Side-chain replacements in a minibinder against a DUF167 domain-containing protein

The binder covers a surface made of several strands, their neighbouring loops and the end of a helix, where hydrophobic side chains lie among charged ones. The target is a DUF167 domain-containing protein from Candidatus Saccharibacteria, and the binder is a 75-residue design with three helices. All structures here are predicted, and every binding outcome is inferred from them rather than measured.

Target sequence: MRITVYLKPGSKRGDMVVENADGSLTIFTKEPAIDGRANAAAIQLAAAHMGVAKTRVVLLRGRTARRKVFEISD

Starting binder: SDAERTIQPILKNLASQGLTLAQQIRKVERRMAAMRAWVKRNEADEELADDVELVRRNIVVYGEAKRRLEEALGQ

This is the structural model for those sequences.
């Protein structure tokens, strides 16, 4: 299964996951966009949101972009 | 509508998690509580107004999702 994620890193707002109208997620993370920290946090937050193990969530596209595609494996 | 388009993915995701309806309702309640706390921390910051509105709209959508789950549980 593939999900689109819009990542907002370095957020003073605190961590949060919300649903967008098109079925994508917006993920806020305190982690900065440095050394893959924001991406790693987004994987953990998406996994928790979806109720799946973190190891099932893979960043498929958008490593350096705010719009990402995650794949959740069986 | 935008609300309905958001509710359906929420319900689909909850149904996919191997949870009973009662467990899905409790998870929705926990998410709504976290979103309300986030809004309280951030609602005074004008730079975050659009983000706060997005989260407020999600609280409303989750409330409707909760109501639908409660109806299903009562059947």
């Amino acid at each position: 299964m593939r999900i689109t994620v819009y990542l907002k890193p370095g957020s003073k707002r605190g961590d949060m996951v919300v649903e967008n109208a098109d079925g994508s997620l917006t993920i806020f993370t305190k982690e900065p966009a440095i050394d893959g920290r924001a991406n790693a946090a987004a994987i953990q937050l998406a996994a928790a949101h979806m109720g799946v193990a973190k190891t099932r969530v893979v960043l498929l596209r958008g490593r350096t972009a705010r719009r990402k595609v995650f794949e959740i494996s069986d | 509508s935008d609300a309905e388009r958001t509710i359906q993915p929420i319900l689909k995701n909850l149904a996919s998690q191997g949870l009973t309806l009662a467990q899905q309702i409790r998870k929705v309640e926990r998410r709504m509580a976290a979103m309300r706390a986030w809004v309280k921390r951030n609602e005074a910051d004008e730079e975050l107004a659009d983000d706060v509105e997005l989260v407020r709209r999600n609280i409303v959508v989750y409330g409707e999702a909760k109501r639908r789950l409660e109806e299903a549980l009562g059947q």

Target residues are identified as such; all others belong to the binder. Each trial starts from, and is compared with, the best design so far.

Trial 1 makes Asn58Arg in helix 3 and is predicted to weaken binding greatly. Asn58 rests against target Val18 and hydrogen-bonds to the backbone of target Glu19. The variant cannot be placed reliably on the target, perhaps because arginine is too long for this site.

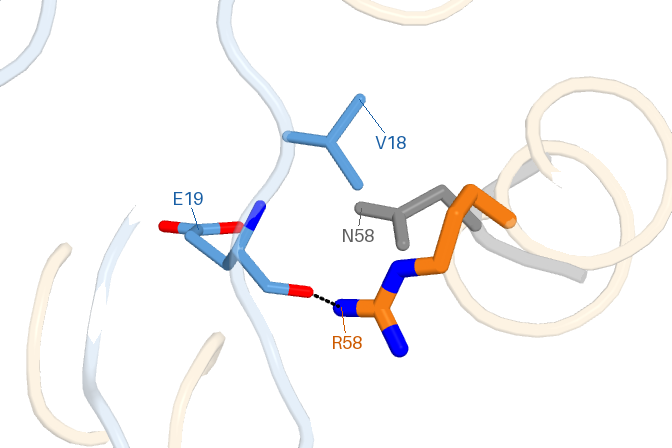
Asn58Arg, with the old side chain in gray, the new one in orange, and target Val18 and Glu19 in blue. Throughout, dashed lines are the polar contacts of just the one model drawn; the text counts only contacts that most of the models share.

Trial 2 pairs Asn13Leu in helix 1 with Trp38Gln in helix 2, and predicted affinity falls sharply. Trp38 lies against target Arg13, Met16 and Phe28 and hydrogen-bonds to the target backbone at Arg13 and Gly14. Of these partners, glutamine keeps only Met16, adding a bond to the backbone of target Val17. Leu13 retains target Met50 and reaches target Val52. The binder shifts, and neither replacement can be blamed alone.

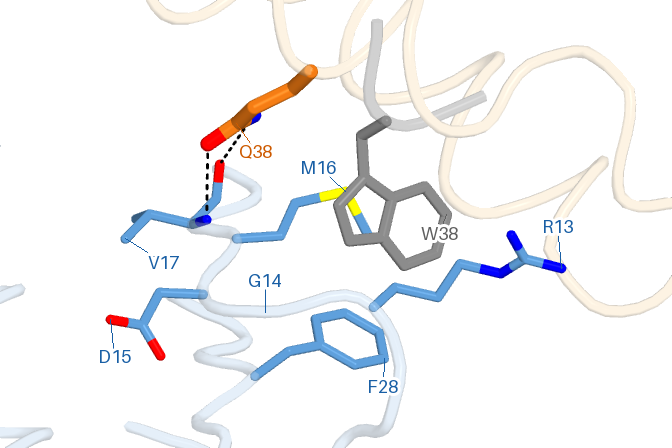
Trp38Gln beside target Arg13, Gly14, Met16, Val17 and Phe28.

In trial 3, Pro9Ser in helix 1 and Trp38Ser are together predicted to be severely damaging. Pro9 normally touches target Gly23, but no dependable binding arrangement emerges for the variant. Losing the large ring at position 38 is a plausible cause, though not an isolated one.

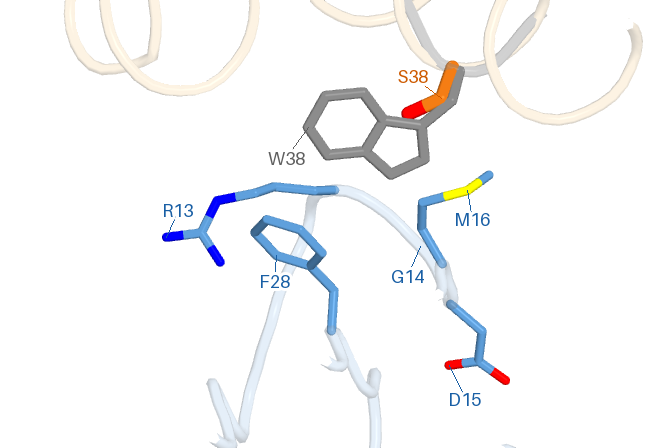
Trp38Ser, laid onto the earlier design's pose, with target Arg13, Gly14, Met16 and Phe28.

Trial 4 introduces Thr6Asp and Gln17Tyr in helix 1 and is predicted to destabilize the complex greatly. Thr6 touches target Glu19, while Gln17 hydrogen-bonds to the target backbone at His49 and Met50. The variant's placement is uncertain. Aspartate may repel the glutamate, and tyrosine may fit poorly against the end of the target helix.

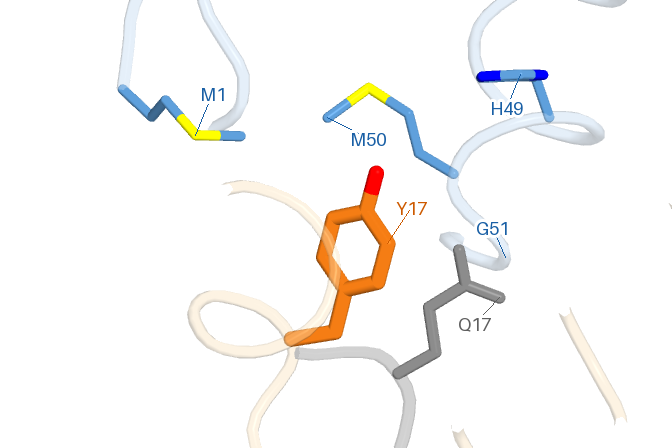
Gln17Tyr near target His49, Met50 and Gly51.

Trial 5 combines Gln8Met in helix 1 with Val61His in helix 3, and predicted affinity rises. Neither position contacts the target steadily before or after, so direct contacts do not explain the gain. Among the changes elsewhere, Asp45 forms a salt bridge with target Lys12, and Asn13 exchanges packing against target Met50 for a bond to the backbone of target His49. Both replacements are carried forward.

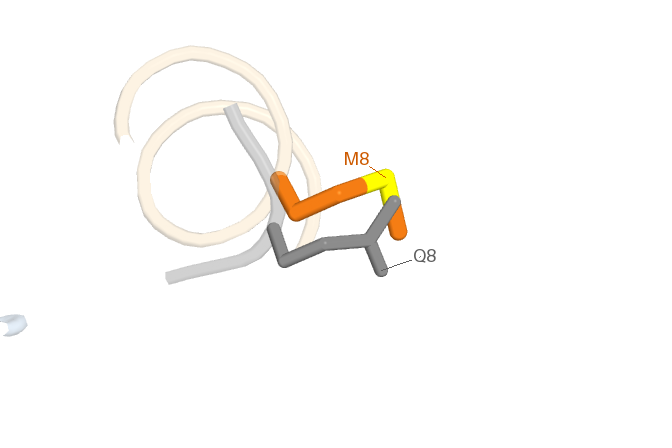
Gln8Met, with no target residue close enough to be drawn.

Trial 6, with Trp38Phe and His61Asn, is predicted to weaken binding. Phenylalanine preserves the packing against target Arg13, Met16 and Phe28 but lacks the ring NH that bonds to the target backbone. Asn61 makes no steady contact, and Asp45 loses its salt bridge. Either replacement could be responsible.

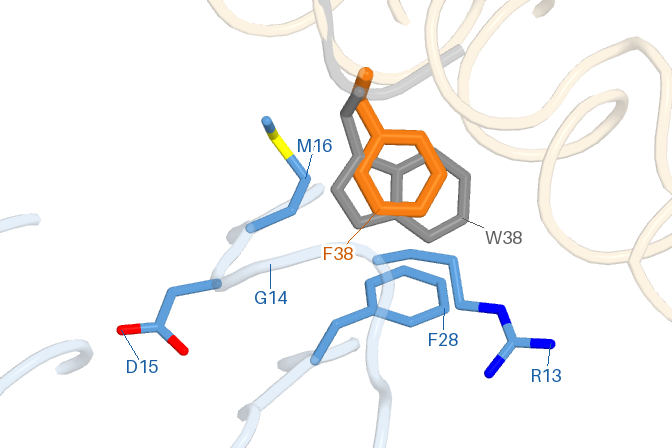
Trp38Phe with target Arg13, Gly14, Met16 and Phe28.

In trial 7, Pro9Asn and Asn58Ala are jointly predicted to be advantageous. Where proline touched target Gly23, Asn9 hydrogen-bonds to the target backbone at Asn20 and Ala21. Ala58 gives up its predecessor's hydrogen bond but still meets target Val18. Asp2 and Thr6 also engage target Ala21, and Arg31 gains a salt bridge with target Glu19. Closer anchoring of helix 1 may underlie the gain, and both replacements are kept.

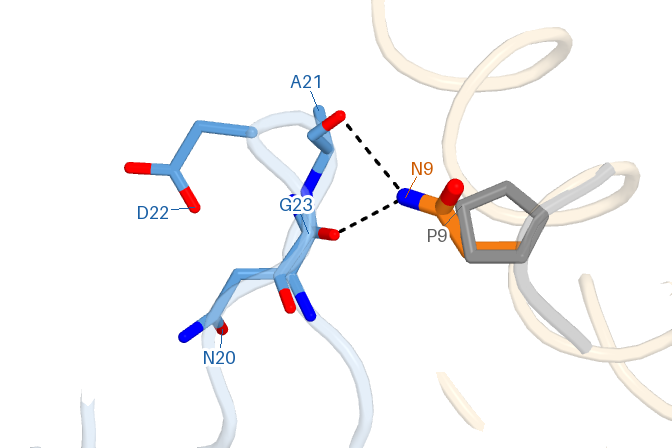
Pro9Asn alongside target Asn20, Ala21, Asp22 and Gly23.

Trial 8 makes Val55Trp in helix 3, and predicted affinity falls steeply. Valine touches target Phe28, whereas tryptophan leans on target Met16. Trp38 loses its own contact with that methionine and its bond to target Gly14, suggesting that the new ring crowds it.

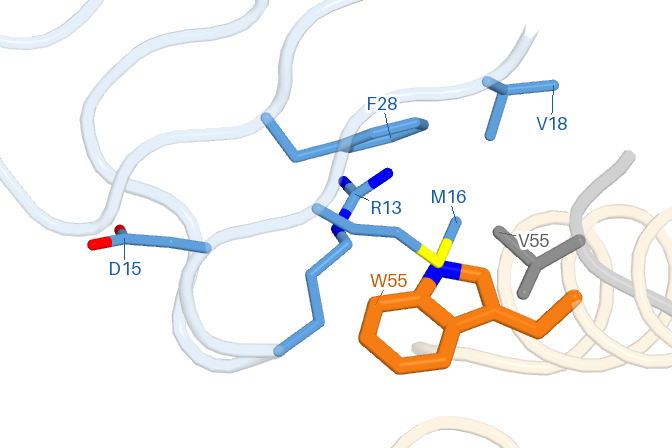
Val55Trp among target Met16, Val18 and Phe28.

Trial 9 couples Trp38Phe with Asp45Asn in a binder loop and is predicted to be tolerated, with little change. Phe38 again keeps the packing without the backbone bonds, and Asn45 loses the salt bridge to target Lys12. In this background, an aromatic ring seems sufficient at position 38. The pair is not adopted.

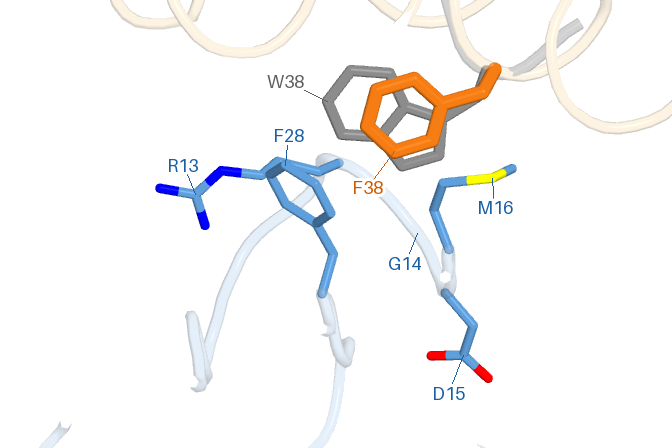
Trp38Phe facing target Arg13, Gly14, Met16 and Phe28.

With Asp45Gln alone in trial 10, predicted affinity is essentially unchanged. Glutamine only grazes target Lys12, so the salt bridge it replaces probably contributes little. The best design so far retains Asp45.

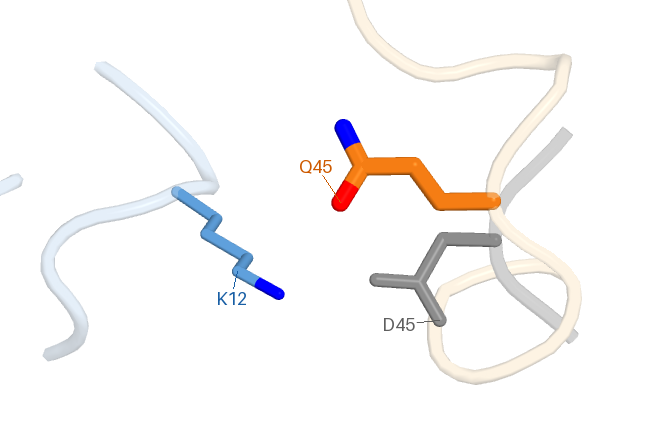
Asp45Gln next to target Lys12.

Trial 11 introduces Leu48Asp in helix 3 and is predicted to strengthen binding. Leucine simply rests against target Arg13, while aspartate keeps that contact and adds a salt bridge. Matching the arginine's charge probably explains the gain, which comes despite the loss of the bridge from Arg31 to target Glu19 and of Val55's packing against target Phe28. Asp48 is carried forward.

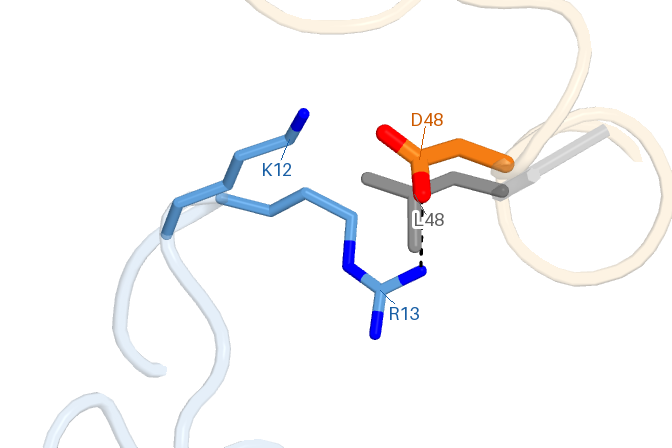
Leu48Asp with target Lys12 and Arg13.

In trial 12, Asn9Asp and Val55Leu are predicted to be highly damaging. Leu55 presses on target Met16, Val18 and Phe28, which valine only brushes. Asp9, however, loses the bonds to the target backbone at Asn20 and Ala21, and Arg5 and Thr6 lose contacts too. Aspartate's lack of a side-chain hydrogen-bond donor, crowding by leucine, or both may be responsible.

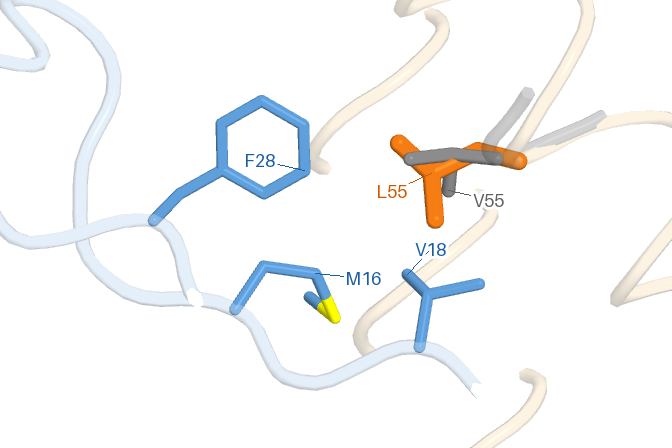
Val55Leu beside target Met16, Val18 and Phe28.

Trial 13 joins Gln17Asn with Tyr62Lys in helix 3, and predicted affinity falls markedly. The shorter Asn17 loses the bond to the backbone of target His49 and scarcely reaches target Met50 and Gly51. Lys62 forms a salt bridge with target Glu19 in place of tyrosine's hydrogen bond and packing. The new charge pair apparently cannot offset the combined losses.

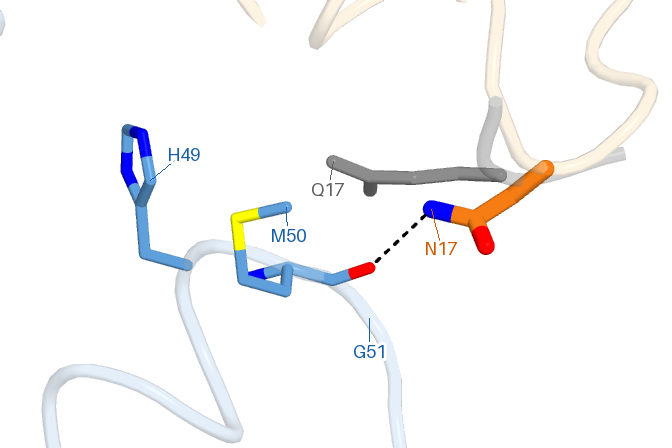
Gln17Asn near target His49, Met50 and Gly51.

Trial 14, Trp38Asn alone, is predicted to destabilize the complex. Asparagine hydrogen-bonds to target Arg13 and still touches target Met16, but no longer reaches target Phe28 or Gly14. Asp48 also loses its salt bridge. Considered alongside the phenylalanine variants, this suggests that polar bonds here do not substitute for aromatic packing.

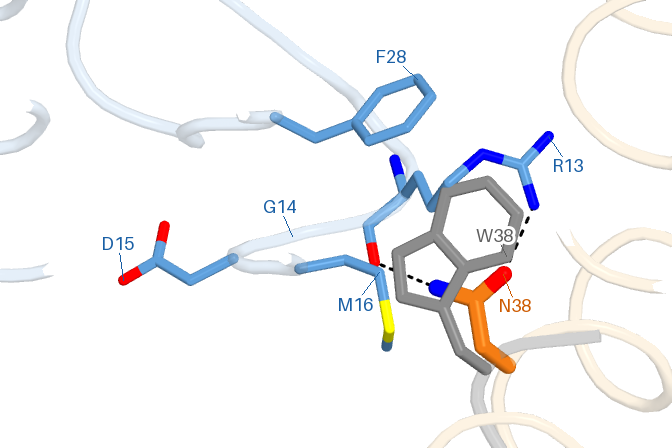
Trp38Asn with target Arg13, Gly14, Met16 and Phe28.

Trial 15 makes Ile10Lys in helix 1 and Arg31Gln in helix 2, which are predicted to weaken binding substantially. Position 10 moves from target Glu19 to target His49 and Met50, while position 31 leaves target His49 for the backbone of target Val17. The binder shifts and helix 1 rearranges its contacts, so the two effects cannot be separated.

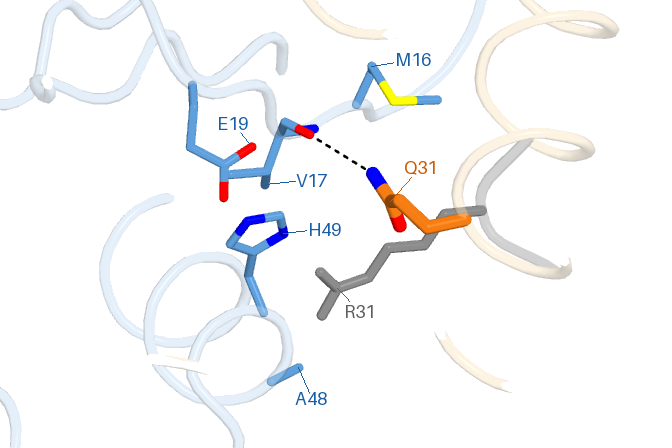
Arg31Gln among target Val17, Glu19, Ala48 and His49.

In trial 16, Tyr62Phe is predicted to be severely damaging. Removing just the hydroxyl eliminates both the hydrogen bond and the packing with target Glu19, and Arg5, Thr6 and Asn9 lose contacts as well. The hydroxyl probably holds the glutamate in a position that also supports helix 1.

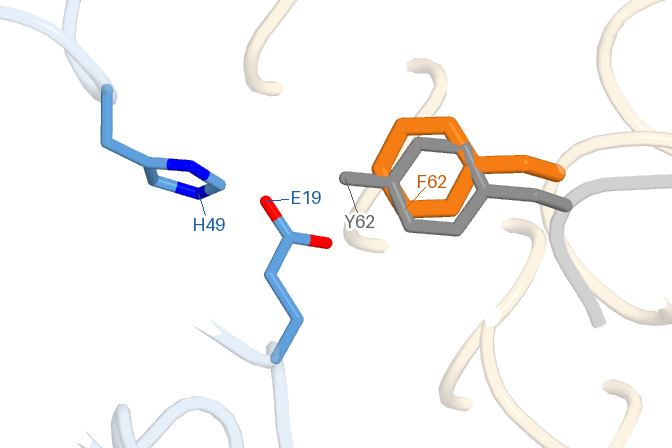
Tyr62Phe with target Glu19 and His49.

Trial 17 makes Arg31Met, and predicted affinity falls. Arginine lies against target His49 and bonds to its backbone, whereas methionine has no side-chain donor and hardly reaches it. Tyr62 also loses hold of target Glu19, so part of the cost may be indirect.

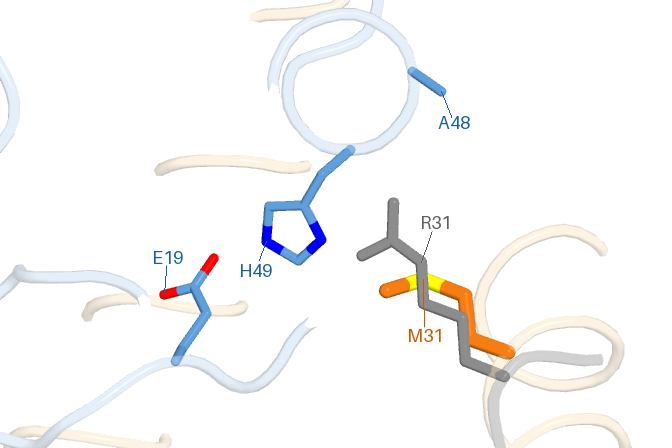
Arg31Met near target Glu19, Ala48 and His49.

The best design overall comes from trial 11 and carries Gln8Met, Pro9Asn, Leu48Asp, Asn58Ala and Val61His. Its interface is modelled with confidence, and it is predicted to bind far better than the starting design.

Final binder: SDAERTIMNILKNLASQGLTLAQQIRKVERRMAAMRAWVKRNEADEEDADDVELVRRAIVHYGEAKRRLEEALGQ

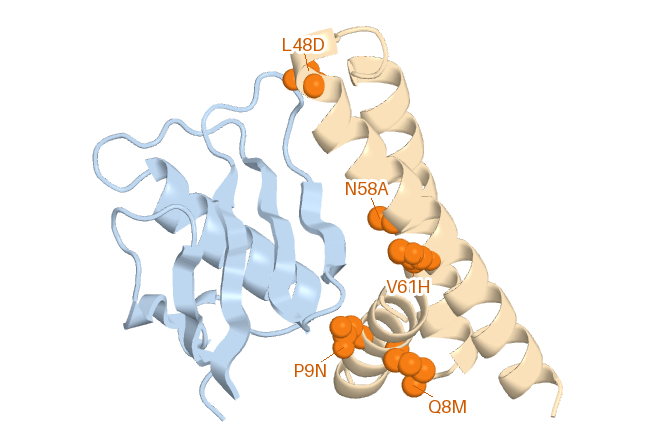
The final complex, with the target in pale blue, the binder in pale orange and the side chains that differ from the start as orange spheres.

The predictions favor an aromatic residue at position 38 over target Arg13, Met16 and Phe28, with tryptophan the safest choice and phenylalanine tolerated in one background. They favor aspartate at 48, joining Asp51 around target Arg13, and a tyrosine at 62 whose hydroxyl meets target Glu19. Side chains that donate hydrogen bonds to the target backbone also appear preferred: Arg31 and, on evidence from paired replacements only, Asn9 and Gln17. Met35 and Leu54 supply hydrophobic contacts with the target's strands but remain untested, while the charge at 45 seems dispensable.

Positions 55 and 58 fare best in the models with compact side chains, such as valine and alanine. The predictions disfavor added bulk at these sites, nonaromatic polar residues at 38, loss of the hydroxyl at 62, and replacements that give up the backbone bonds made by positions 9, 17 and 31.